# Side-chain swaps in a nanobody against a DUF7455 domain

A binder at this site on the DUF7455 domain-containing protein from Micromonosporaceae faced a chemically mixed surface. Arginines, histidines and aspartates lay beside aromatic and aliphatic side chains, and any polar group that was covered needed a partner to replace the water it lost.

Target sequence: MTTLLSPEIDTVGELTDRCDRCGAAAKLEVELASGGDLAFCGHHANRYDADIRRIGRKIRIEEGFGWAGK

Starting nanobody sequence: EVQLVESGGGVVQPGGSLRLSCAASGFTIRDTEMSWVRQAPGKGPEWVSSIMGYDGDTLYADSVKGRFTISRDNSKNTLYLQMNSLRPEDTALYYCARDDFDILDKGEDVSSQGTLVTVSS

Predicted complex (target, then binder):
């Protein structure tokens, strides 16, 4: 299993989804390798940073959000 | 049945304080992450604060650090938000939410209906 691949990470203007964990406005969206999408507010994006990097194919970060788990 | 019932909202002057409560039933709040989220009129919902399951670590949005304190009383299965030094921009509907930590599960997570906090002179 190849587990060292990094997801593609882009910065975008404004996200419109809600955090899948708490319903707050999303600061990060992830496109999963499995084909689904998840969205996270800044808190949950940082809380799940390692998991997001492991499961994501593409990550979109709202401009101005400092994602700590880079 | 899992429920979250919040209380403690009201009208307060700038500089004032309020304490919000969120009583949980149907699950044990210590086993989950609990969060406060607020939505000001005409704005999107904003994450405010969380307290982690078991270890109880707390996190805050920059806009509320030093003024708000999240806490819980596990014996009463109740989450609290102590809000001090309130400002007009803190005016919002406040609700609590549960996170059961399964990142890939689209979740059956529960949020409360919300309690209105109005900060005005």
């Amino acid at each position: 299993m190849t587990t060292l691949l990094s997801p593609e990470i882009d910065t975008v203007g404004e996200l419109t989804d809600r955090c899948d964990r708490c319903g707050a406005a999303a600061k990060l969206e992830v496109e999963l390798a499995s084909g689904g999408d998840l969205a996270f507010c800044g808190h949950h994006a940082n809380r799940y940073d390692a998991d997001i990097r492991r499961i994501g194919r593409k990550i979109r970060i709202e401009e101005g959000f400092g994602w700590a788990g880079k | 049945e899992v429920q979250l019932v919040e209380s403690g909202g009201g009208v307060v002057q700038p500089g004032g304080s309020l304490r919000l409560s969120c009583a949980a039933s149907g699950f044990t709040i210590r086993d989950t992450e609990m969060s406060w989220v607020r939505q000001a009129p005409g704005k999107g919902p904003e994450w405010v604060s969380s307290i982690m399951g078991y270890d109880g670590d707390t996190l805050y949005a920059d806009s509320v650090k030093g003024r708000f304190t999240i806490s819980r009383d596990n014996s009463k299965n109740t989450l609290y938000l102590q809000m001090n030094s309130l400002r007009p921009e803190d005016t919002a509907l406040y609700y609590c939410a549960r996170d059961d930590f399964d990142i890939l599960d689209k979740g059956e997570d529960v949020s409360s209906q919300g309690t209105l906090v109005t900060v005005s002179s």

Each design carried one swap and was compared with the reference, the best design up to that point, which was initially the starting nanobody. The structures and binding changes described here were predicted by a computational model, and none was observed experimentally. Residues are numbered sequentially along each chain rather than by an antibody scheme.

## D102->Q

Binder D102, in the third hypervariable loop (CDR3), made a backbone hydrogen bond to target R21. With glutamine there, predicted affinity was lower. The variant could not be placed reliably, so its contacts offered no explanation, although the short, charged aspartate may have helped to shape the loop.

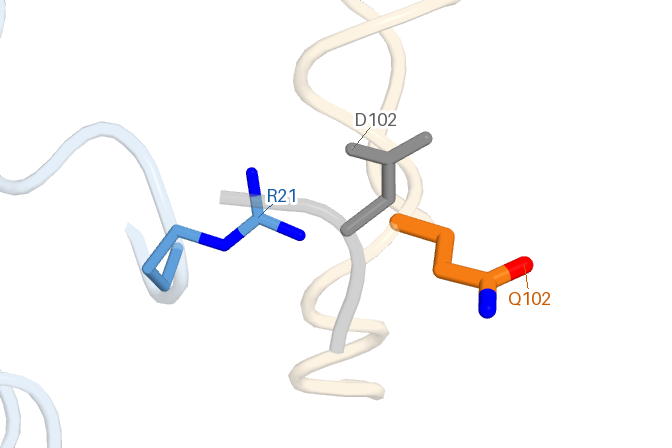
D102->Q laid onto the reference pose beside target R21, with the old side chain gray, the new one orange and the target residue blue. In every panel, a dashed line is a polar contact in that particular model; the text counts only contacts that most of the models share.

## E33->Y

At the end of CDR1, binder E33 hydrogen-bonded to target H43 and H44 and formed a salt bridge with target R47. The tyrosine design came out behind in the prediction. Its binding geometry was uncertain, but a bulky neutral ring probably could not reproduce the carboxylate's polar network along this helix.

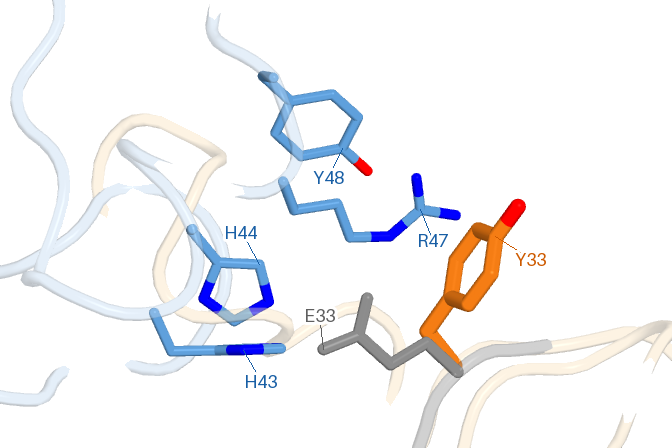
E33->Y superimposed on the reference pose, with target H43, H44, R47 and Y48.

## L59->T

Binder L59, on the strand following CDR2, rested against target H43. Swapping it for threonine left predicted affinity about the same. T59 still touched the histidine, which suggested that a smaller, more polar side chain could supply this contact.

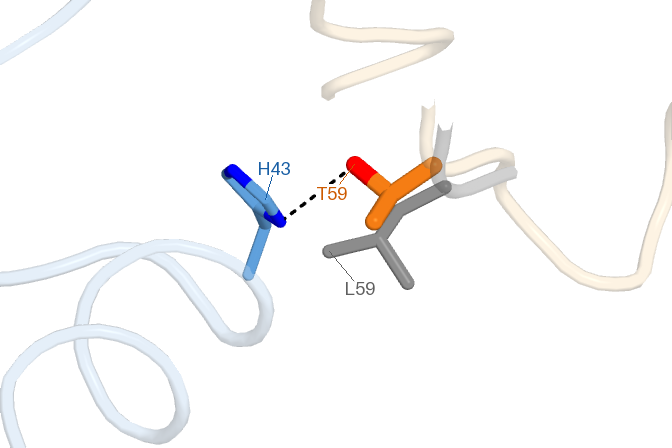
L59->T beside target H43.

## D99->L

In CDR3, binder D99 lay against target R21, formed a salt bridge with it and hydrogen-bonded to target H44 and Y48. Leucine gave a lower predicted affinity. No dependable pose emerged, and the likely cost was placing a hydrocarbon among groups that had been paired with an acid.

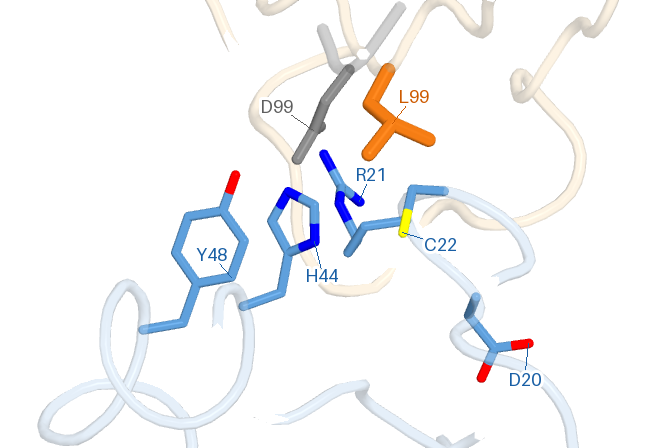
D99->L among target D20, R21, C22, H44 and Y48.

## S35->Y

The binder's framework residue S35 only grazed target C22 and H44. When tyrosine replaced it, the design fell behind the reference in the prediction. The arrangement of the complex was left in doubt, though one plausible reading was that the ring needed more room than this position offered.

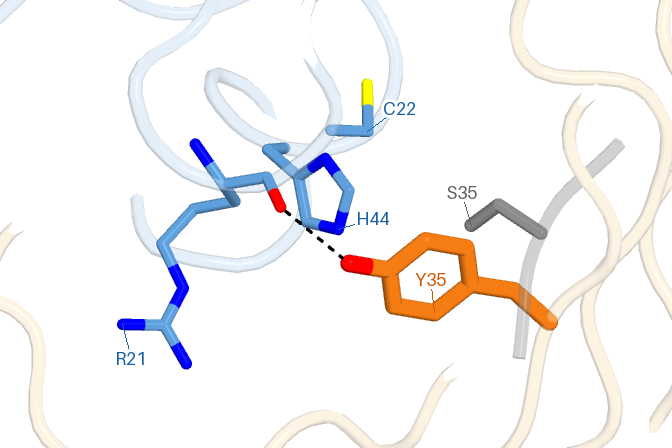
S35->Y near target R21, C22 and H44.

## E33->D

Aspartate kept the charge of binder E33 while shortening the side chain that reached target H43, H44 and R47. Predicted affinity was lower, and the model settled on no trustworthy pose. Taken with the tyrosine result, this suggested that the position needed both the carboxylate and the reach of glutamate.

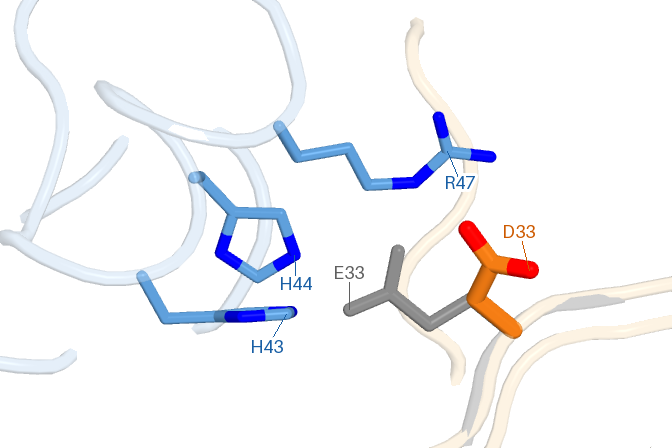
E33->D laid onto the reference pose, with target H43, H44 and R47.

## L59->H

Histidine replaced binder L59 where it leaned on target H43. The design came out roughly level with the reference in the prediction. H59 preserved the contact, as threonine had, so this position appeared tolerant of quite different side chains. Leucine was retained.

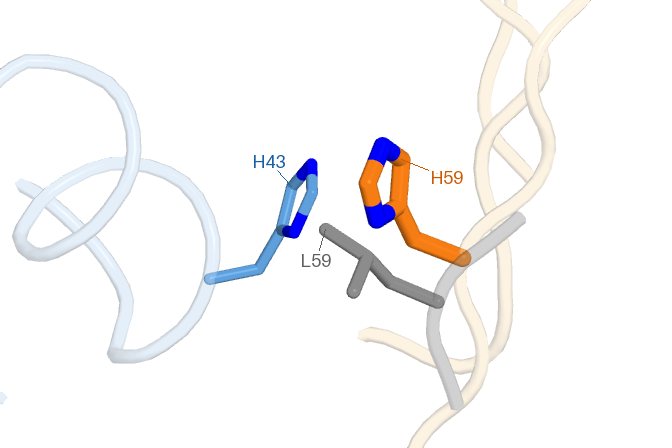
L59->H next to target H43.

## G53->E

Binder G53, in CDR2, had no persistent contact with the target. With glutamate in its place, predicted affinity was far higher, and this design became the reference. E53 formed a salt bridge with target R47, while binder E33 gained packing against the same arginine and binder D99 lost its hydrogen bond to target H44. The added charge pair probably outweighed that loss.

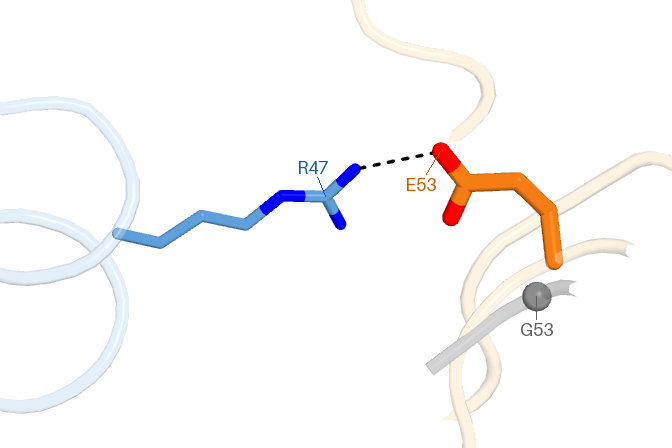
G53->E with target R47.

## E53->Y

Binder E53, now paired with target R47, was swapped for tyrosine. This design came out behind in the prediction. Y53 scarcely reached the arginine, and binder E33 no longer packed against target H44 or R47. An aromatic ring can stack on arginine, but here it seemed a poor substitute for an opposite charge.

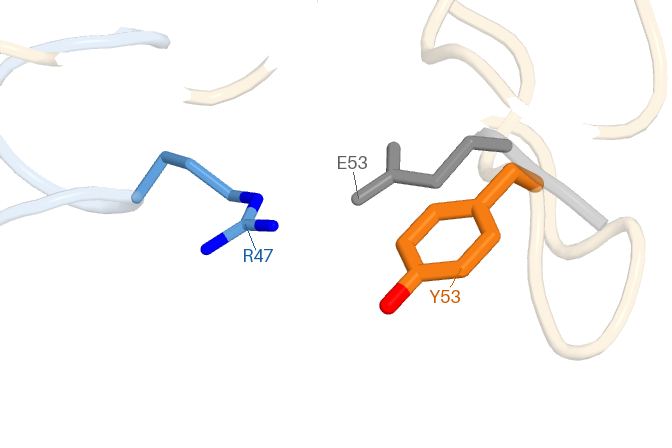
E53->Y beside target R47.

## D105->N

In the reference, the binder's CDR3 residue D105 made only glancing contact with target R21. Asparagine raised predicted affinity, and the swap was carried forward alongside E53. N105 made a backbone hydrogen bond to target R21, and target D20 gained a salt bridge with binder K106 and a backbone hydrogen bond from binder G107. Binder P45 lost its contact with target R18. Removing a negative charge may have let this acidic loop settle closer to target D20.

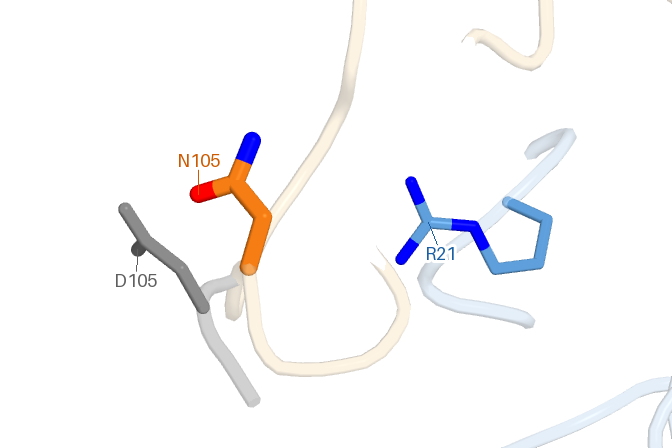
D105->N beside target R21.

## E53->I

Isoleucine was placed at binder position 53, where glutamate formed the salt bridge to target R47. Predicted affinity dropped. I53 found no lasting partner, and binder E33 lost its packing against target H44, although binder P45 regained target R18. As with glycine and tyrosine, the missing negative charge was the likeliest explanation.

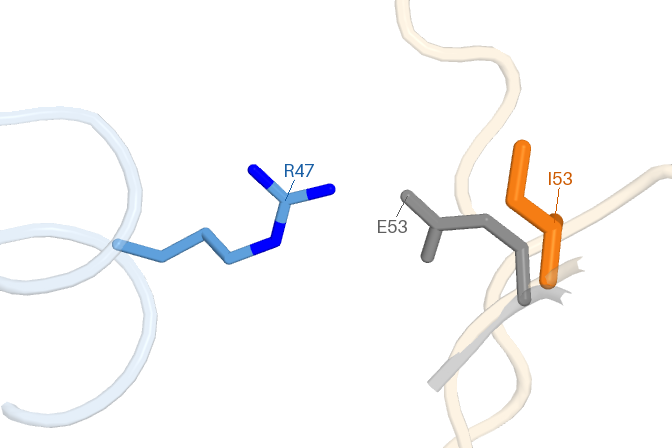
E53->I with target R47.

## D109->R

Binder D109, at the end of CDR3, had paired with target R21 in the starting design but held no stable contact in the reference. Reversing its charge with arginine put the design far behind in the prediction. R109 lay against target R21, C22 and G23. Binder P45 regained target R18 and binder D99 its bond to target H44, but binder F101 lost target R47 and binder G107 its bond to target D20. A bulky cation beside target R21 probably repelled it and disturbed CDR3.

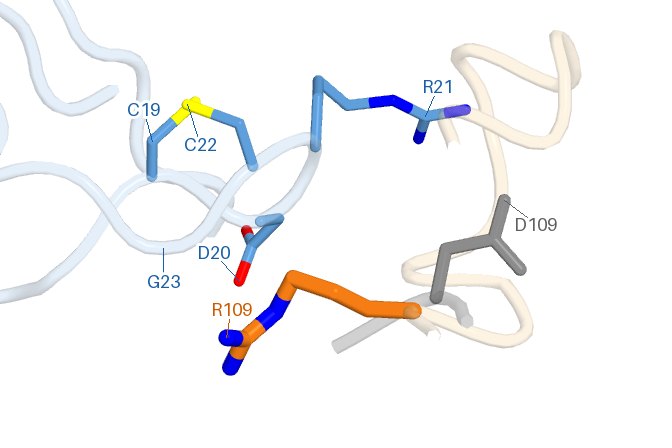
D109->R along target C19, D20, R21, C22 and G23.

## M52->D

The binder's CDR2 residue M52, which packed against target R47, was changed to aspartate. Predicted affinity was far lower. D52 hardly touched the arginine, and packing was lost between binder E33 and target H44 and between binder F101 and target R47. Binder D99 gained a salt bridge to R47, and binder P45 and I103 reached target R18 and I55, respectively. A short acid crowded near binder E33 and E53 probably served less well than methionine's long, nonpolar chain.

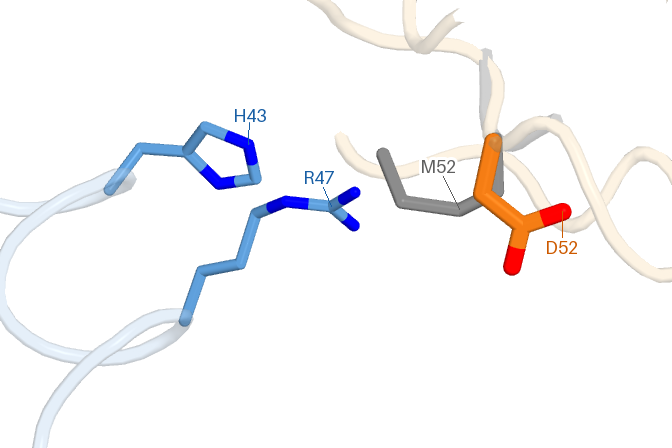
M52->D near target H43 and R47.

## I103->K

Binder I103, in CDR3, nestled against target F40, Y48 and D51. The lysine design came out far behind in the prediction. K103 gave up that packing for a backbone hydrogen bond to target R21, while binder D100, D102 and N105 all lost their bonds to that arginine. Binder F101 and L104 now touched target Y48 and F40, respectively. The loop had apparently rearranged to keep a charge out of a largely hydrophobic patch.

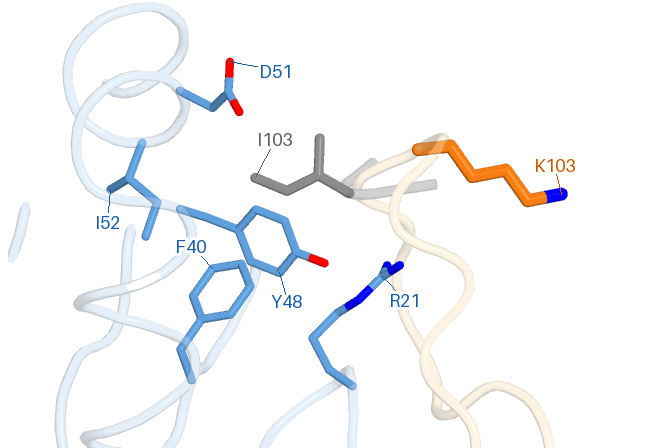
I103->K with target R21, F40, Y48, D51 and I52.

## G107->N

Asparagine replaced binder G107, a CDR3 residue whose backbone hydrogen-bonded to target D20. Predicted affinity was essentially unchanged, and glycine stayed. N107 bonded to the backbones of target D20 and R21 and packed against R21. Binder P45 and L104 picked up target R18 and I55, respectively, but binder I103 lost target F40, so gains and losses may have cancelled.

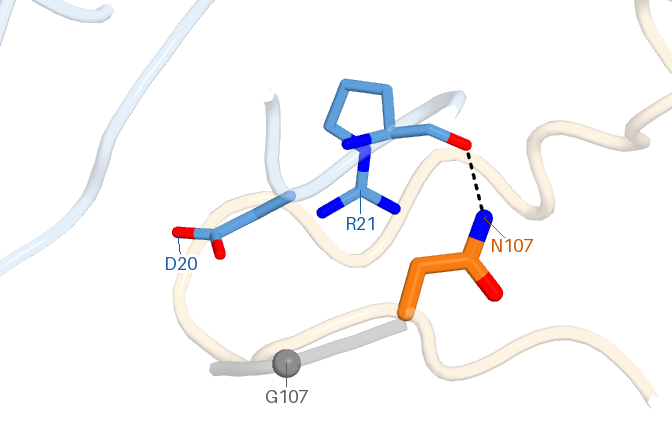
G107->N with target D20 and R21, the earlier binder laid onto the new pose.

## F101->G

Binder F101 rested its ring on target R47, and glycine removed this CDR3 side chain entirely. The design came out ahead in the prediction and became the reference. G101 only brushed target R21 and Y48, and binder I103 gained contact with target I55, while binder K106 and G107 lost their bonds to target D20. These contacts did not clearly explain the gain, though a more flexible backbone may have seated I103 better.

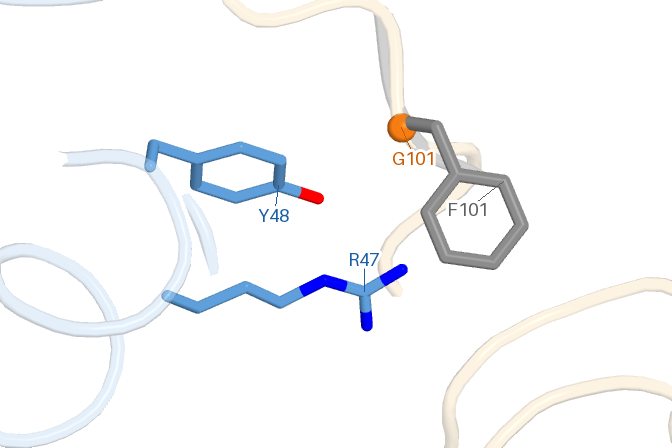
F101->G near target R47 and Y48.

## G53->E/F101->G/D105->N

The best design overall combined these three swaps. Its predicted affinity was far higher than that of the starting nanobody, and its interface was modelled with confidence.

Final nanobody sequence: EVQLVESGGGVVQPGGSLRLSCAASGFTIRDTEMSWVRQAPGKGPEWVSSIMEYDGDTLYADSVKGRFTISRDNSKNTLYLQMNSLRPEDTALYYCARDDGDILNKGEDVSSQGTLVTVSS

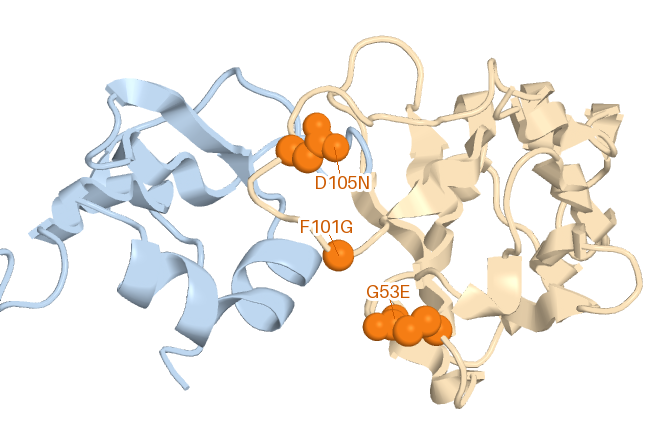
The whole final complex, with the target pale blue, the binder pale orange and the side chains that differ from the start as orange spheres.

The predictions favored a binder that met the target's arginines with well-placed acids. Glutamate was preferred at binder position 33, reaching target H43, H44 and R47, and at position 53, pairing with R47. Binder D99 and D100 formed salt bridges with target R21, supported by backbone bonds from binder D102 and N105. Hydrophobic binder I103 covered target F40, Y48, D51 and I55. Within the same loop, glycine was favored over phenylalanine at 101 and neutral asparagine over aspartate at 105. The binder's framework residues V37, P45, W47, S50, Y95 and A97 also contacted the target, as did CDR3 residue K106, but none was varied, while positions 59 and 107 tolerated the swaps tried.

The predictions disfavored removing the binder's acids at 33, 53, 99 or 102, shortening E33, putting a bulky ring at 35 and introducing positive charge at 103 or 109. Nor did they reward negative charge everywhere: at binder position 52, directly beside target R47, they strongly favored nonpolar methionine over aspartate.